# Mutations in a minibinder against a Miniimonas NTF2 family protein

The target was a nuclear transport factor 2 (NTF2) family protein from Miniimonas. Its site combined a short helix with neighbouring strands and loops, and the binder was a helical miniprotein of 82 residues.

Target sequence: MIEPSGTASLHEAESAFQVAFRTGDVVALEEILHPDVRYVGPDGITVDRAADLAARRSGVLVLDEVVELDREVQVFGPVGVSRVLLHLAGSVSGQPIDATLIYTRTWQWVEGRWIVVAAHASLGAVGSQVQAA

Starting binder: DDDDDDDDDEVFKKLIEYAKQSPQEFREKLEEYLKENGLDTVDEIRKFRKKIVKYARKNGVSEQIIILIIYTIGYVIVKKLQ

The binder's fourth helix initially lay against target P42, D43, I45, A55, V60 and L123 and the loop spanning target V92 to I97, supported by its second and third helices. Nothing here was measured; all structures and outcomes were computed. In each trial, a script mutated the incumbent, the best design so far.

## Y71V/T72H/G74N/V78L

In the starting binder, Y71 rested on target A55 and V60, T72 hydrogen-bonded to target S93, G74 grazed target D43, and V78 met target P42 and D43. With these mutations, predicted affinity fell sharply. No reliable pose emerged, leaving the cause unresolved.

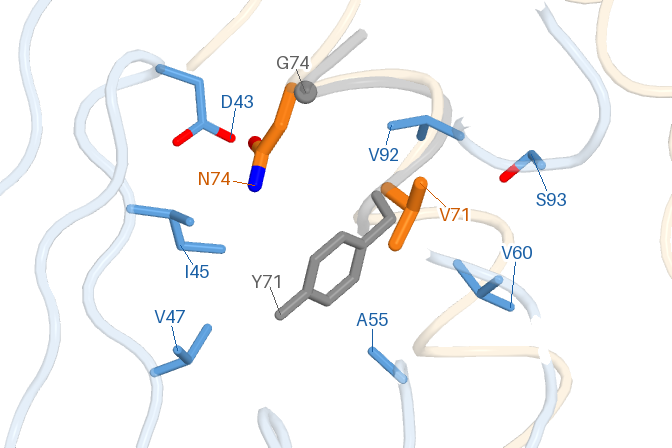
Y71V and G74N, overlaid on the incumbent's pose near target D43, A55 and V60, with old side chains gray, new ones orange and target residues blue. Throughout, dashed lines are the polar contacts of just the one model drawn; only those that persist from model to model count as bonds in the text.

## I70Y/T72L

Binder I70 touched target I45, while T72 bonded to target S93. Once both were replaced, the modelled binder held far more loosely and could not be placed with confidence. The lost hydroxyl or the bulky tyrosine may have been responsible.

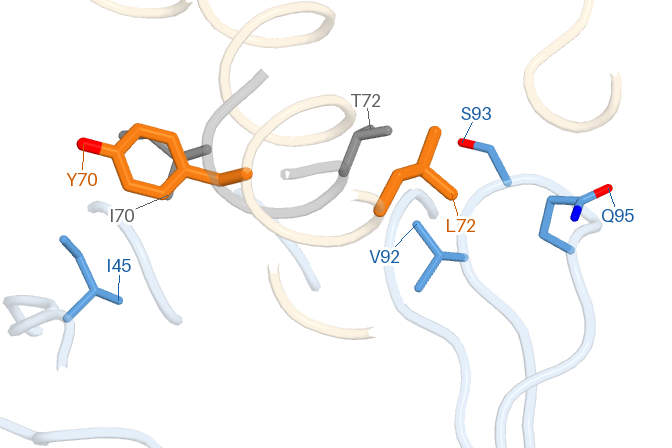
T72L and I70Y beside target I45, V92, S93 and Q95.

## I67L/I77T

Binder I67 lay against target A55, and I77 against target D43. This pair was expected to weaken the complex greatly. L67 shifted to target A51, A54 and V60, T77 stayed on target D43, and I70 left target I45. Leucine's different branching may have reseated the helix.

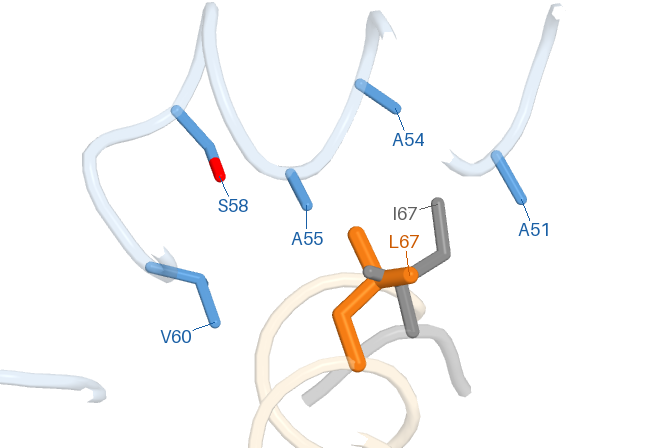
I67L among target A51, A54, A55 and V60.

## R27N/Y71M

Binder R27 hydrogen-bonded to target Q95, and Y71 covered target A55 and V60. In our computational screen, R27N/Y71M was predicted to weaken binding. N27 touched target Q95 without bonding, while M71 traded target A55 for L61. A flexible chain perhaps filled this patch less well than a ring.

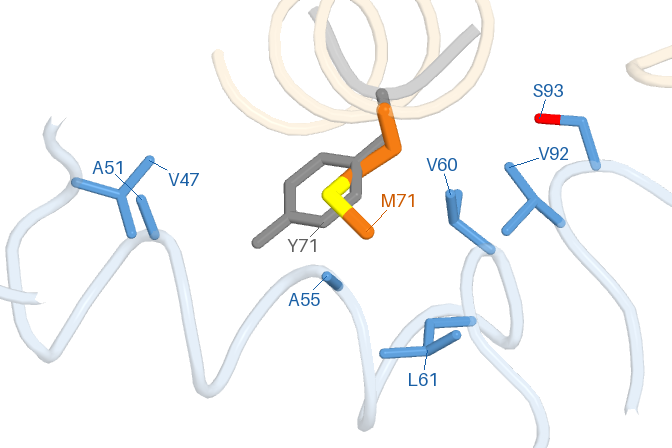
Y71M near target A55, V60 and L61.

## R46H/I70W/Y75H/L81A

Binder R46 bonded to the backbone of target D43, and Y75 nestled among target V92, Q95 and I97; I70 and L81 met target I45 and L123, respectively. After these substitutions, computed affinity dropped steeply. There was no dependable pose, although shrinking Y75 and L81 plausibly removed useful nonpolar surface.

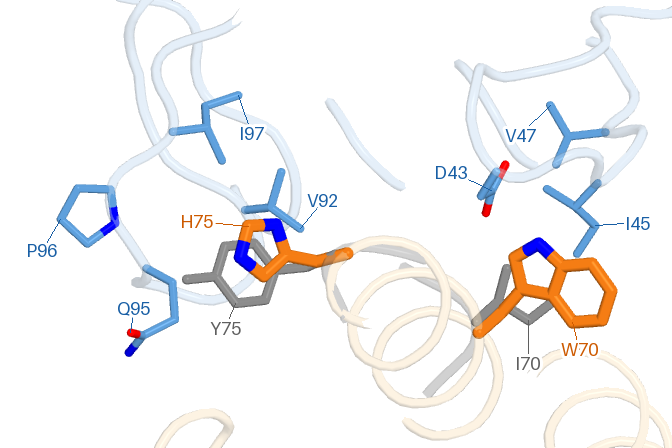
Y75H and I70W, overlaid on the incumbent's pose near target I45, V92, Q95 and I97.

## R27I/L68Y/G74A/L81F

Binder R27, L68 and L81 contacted target Q95, V60 and L123, respectively, and G74 skimmed target D43. Once mutated, the binder was predicted to hold much more loosely. Its position was uncertain; enlarging several residues along the fourth helix may have crowded the interface.

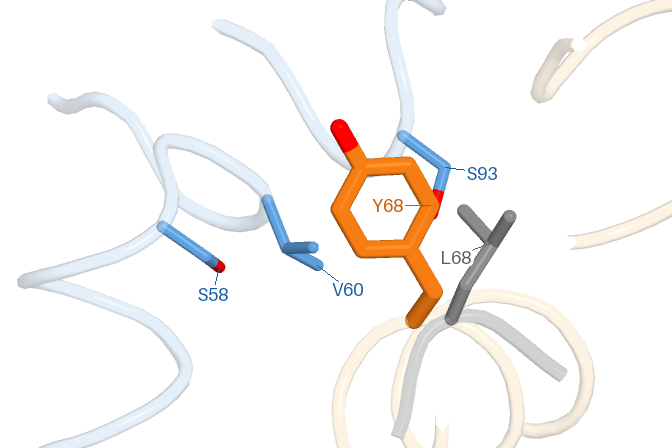
L68Y beside target S58, V60 and S93.

## E10P/R49H/I66T/I67A

Binder R49 formed a salt bridge with target D43 and touched target I45, while I67 met target A55. E10 and I66 had no persistent partners. The mutations were expected to leave the complex about as stable, and the starting design remained the incumbent.

H49 kept only target I45, A67 sat against target A51, A54 and A55, and binder R57 gained a salt bridge to target D48. Such gains may have offset the losses, which included R27's hydrogen bond.

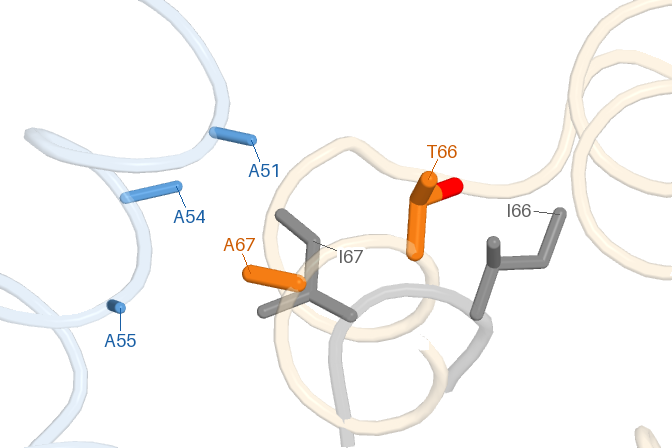
I67A and I66T with target A51, A54 and A55.

## R27Y/R49Q/I65V/V78N

Binder R27 bonded to target Q95, R49 paired with target D43, and V78 met target P42 and D43; I65 lacked a steady contact. Our screen predicted weaker binding. N78 hydrogen-bonded to target D43, but both arginines' polar bonds disappeared, as did position 78's contact with target P42. The new bonds perhaps failed to repay the cost of stripping water from an amide.

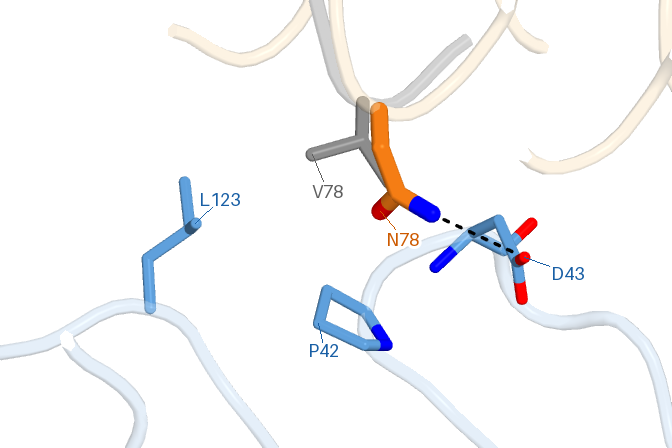
V78N near target P42, D43 and L123.

## R46K/R49K/L68W/L81F

Binder R46 and R49 engaged target D43, while L68 and L81 touched target V60 and L123, respectively. With these replacements, predicted affinity decreased greatly. No trustworthy pose explained the result, but preserving positive charge was evidently insufficient.

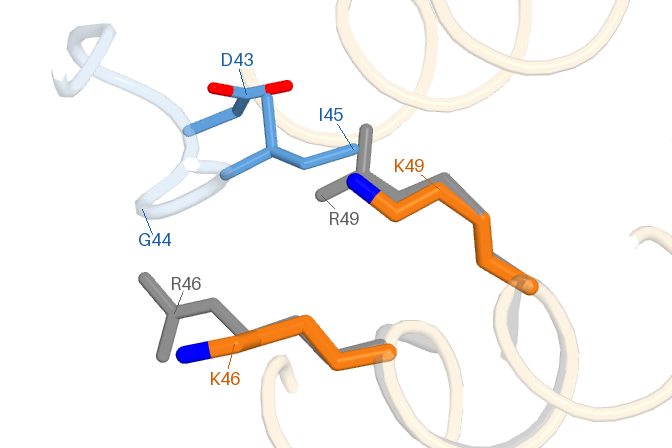
R49K and R46K, overlaid on the incumbent's pose near target D43, G44 and I45.

## R27Y/R49Q/L68I/V78N

Binder R27 contacted target Q95, L68 met target V60, and R49 and V78 both engaged target D43. With all four changed, the modelled binder held more loosely. Y27 and Q49 retained packing without the polar bonds, I68 grazed target V60 and S93, and N78 bonded to the backbone of target D43. The similar result with I65V in place of L68I suggested that the shared mutations carried the cost.

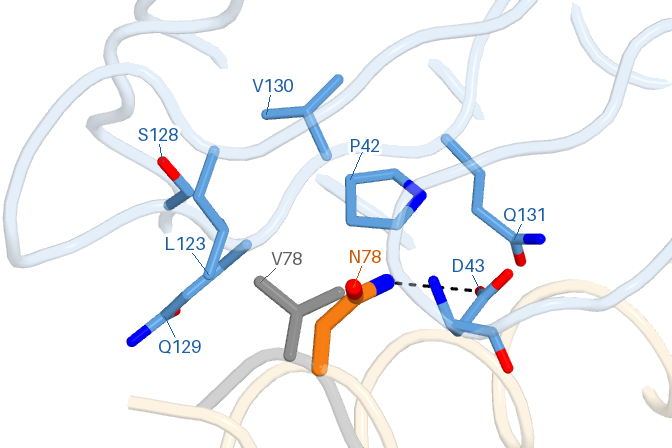
V78N with target P42, D43, L123 and S128 to Q131.

## R49K/L68S

Binder R49 bridged to target D43, and L68 leaned on target V60. The pair was expected to weaken the complex severely. K49 touched only target I45, and S68 scarcely reached target V60 and S93. Because an earlier variant had tolerated losing the bridge, lysine itself or serine's small, polar side chain seemed a likelier cause.

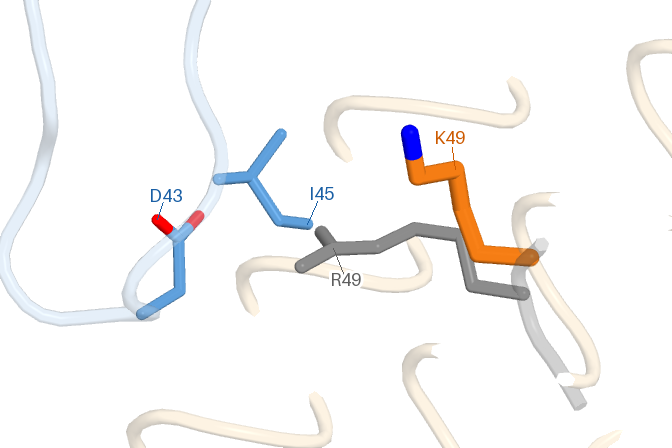
R49K beside target D43 and I45.

## R27Y/I67R/Y71F/L81I

Binder R27 bonded to target Q95, I67 and Y71 shared target A55, and L81 touched target L123. The screen predicted much weaker binding, with no well-defined pose. A long, charged arginine may have suited the target's alanine-rich helix poorly.

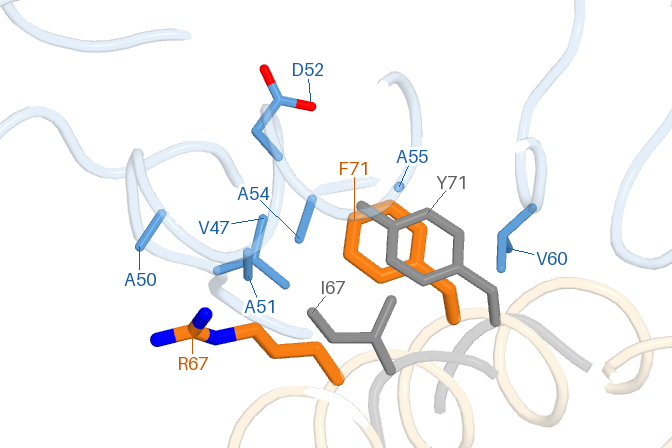
Y71F and I67R near target A51, A54, A55 and V60.

## R27F/L68I

Binder R27 hydrogen-bonded to target Q95, and L68 rested on target V60. With R27F/L68I, predicted affinity increased, and this variant became the incumbent.

F27 lay against target Q95, while I68 only brushed target V60 and S93. Binder T72 added packing against target S93, and Y75 bonded to the backbone of target P96. The pair may have let the binder settle against this loop, though neither mutation was tested alone.

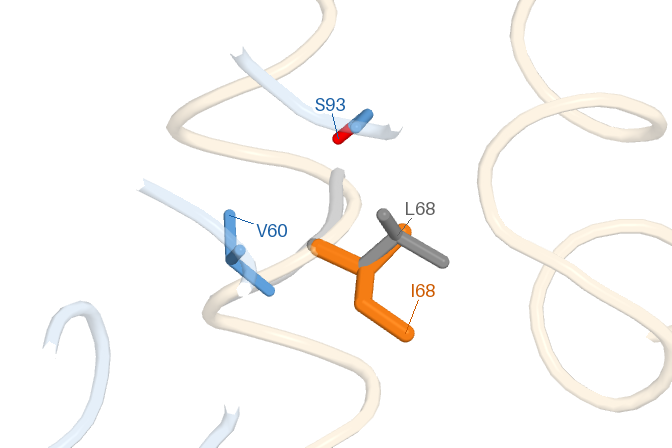
L68I beside target V60 and S93.

## I67L/Y71F

In the new incumbent, I67 touched target A51, A54 and A55, and Y71 covered target A55 and V60. Once both were changed, the binder was computed to hold more loosely. F71 preserved the ring's contacts, whereas L67 lost target A55, again suggesting a poor fit for leucine.

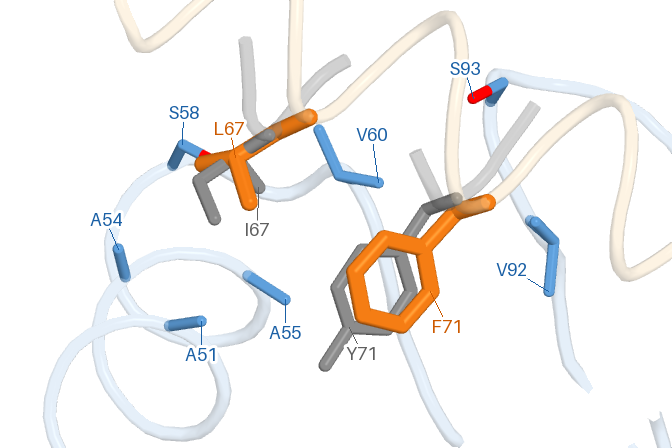
Y71F and I67L among target A51, A54, A55 and V60.

## R49H/Q64D/I67A/Y71F

Binder R49 paired with target D43, I67 and Y71 faced the target helix around A55, and Q64 had no steady partner. These mutations were expected to strengthen the complex, and all were carried forward with F27 and I68.

H49 kept target I45 without the salt bridge, D64 met target S58, A67 touched target A54 and A55, and F71 added target V47. Binder I68 now packed against target V60, although Y75 lost its backbone bond. Alanine may have allowed a closer approach, but no mutation's contribution was isolated.

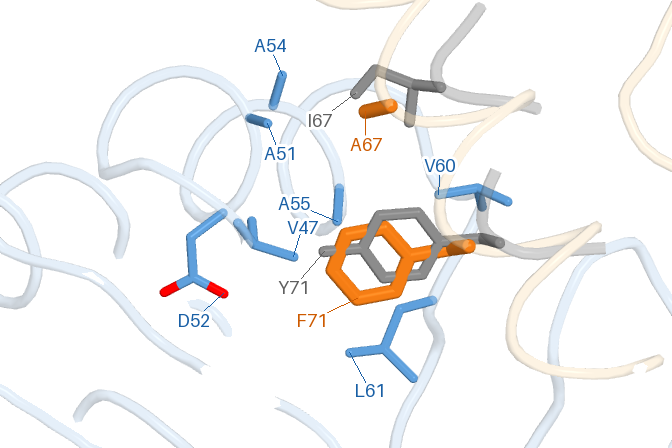
Y71F and I67A near target V47, A54, A55 and V60.

## E63S/F71Y/G74D/I77F

Binder E63 lay by target D48 and A50, F71 covered target V47, A55 and V60, and I77 touched target D43 and I45, which G74 grazed. In our screen, the variant was predicted to weaken binding. S63 removed a like-charge pairing and Y71 bonded to target D52, but position 71 lost target V47 and F77 exchanged target I45 for P42. D74 approached target D43, where repulsion may have outweighed the gains.

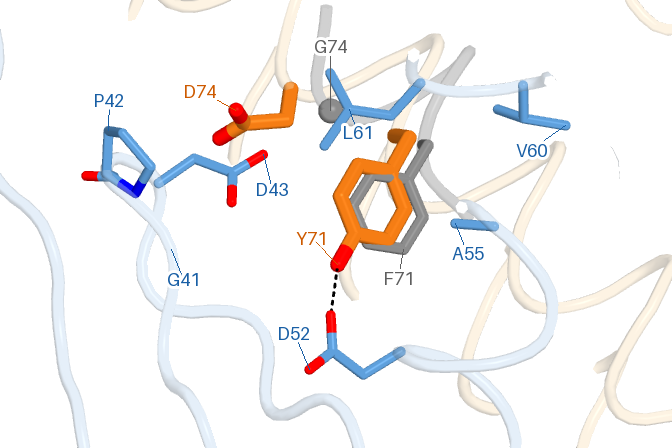
F71Y and G74D with target P42, D43, D52 and V60.

## I77E/V78L

Binder I77 met target D43 and I45, and V78 met target P42 and D43. With I77E/V78L, predicted affinity declined. L78 retained only target P42, while E77 lost target I45 and brought its carboxylate beside target D43, probably causing repulsion.

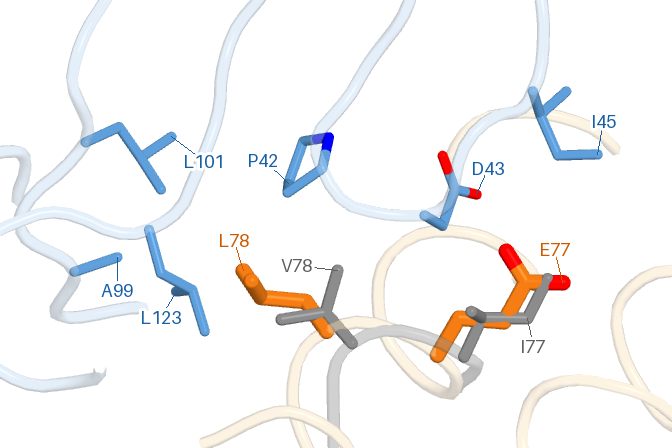
V78L and I77E near target P42, D43 and I45.

## F27H/H49K

Binder F27 rested on target Q95, and H49 on target I45. Once they were replaced, the modelled binder held more loosely. Both positions kept their partners, so the contacts did not explain the decline.

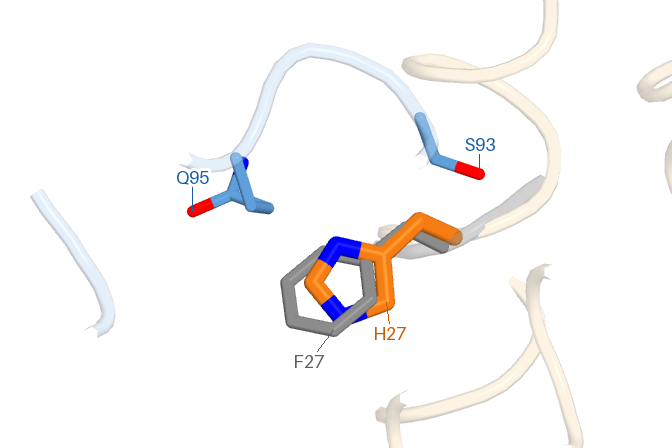
F27H beside target S93 and Q95.

## R27F/R49H/Q64D/I67A/L68I/Y71F

The best design overall combined these mutations and was predicted to bind better than the start, with a confidently modelled interface.

Final binder: DDDDDDDDDEVFKKLIEYAKQSPQEFFEKLEEYLKENGLDTVDEIRKFHKKIVKYARKNGVSEDIIAIIIFTIGYVIVKKLQ

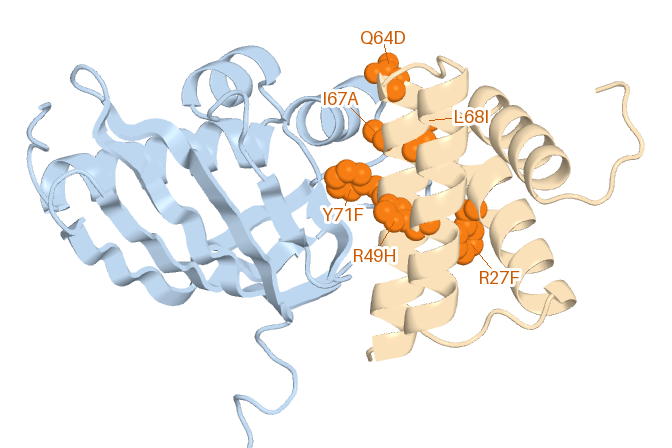
The final complex, with the target pale blue, the binder pale orange and side chains differing from the start as orange spheres.

The predictions favored a largely nonpolar face on the binder's fourth helix: a small alanine at 67 against target A54 and A55, isoleucine at 68 by target V60, and phenylalanine at 71 across target V47, A55 and V60, with D64 meeting target S58 at the edge. The target loop from V92 to I97 was best served by binder P23, the T72 hydroxyl and the rings of F27 and Y75. Around target P42, D43 and I45, the favored binder kept R46's hydrogen bond, histidine at 49, glycine at 74 and branched hydrophobic residues at 77 and 78.

The predictions disfavored acids at binder positions 74 and 77, leucine or arginine at 67, serine or large aromatics at 68, and lysine at 49. Added hydrogen bonds did not guarantee improvement, and the salt bridge to target D43 was dispensable. Because every trial combined mutations, these preferences remained inferences from groups of changes.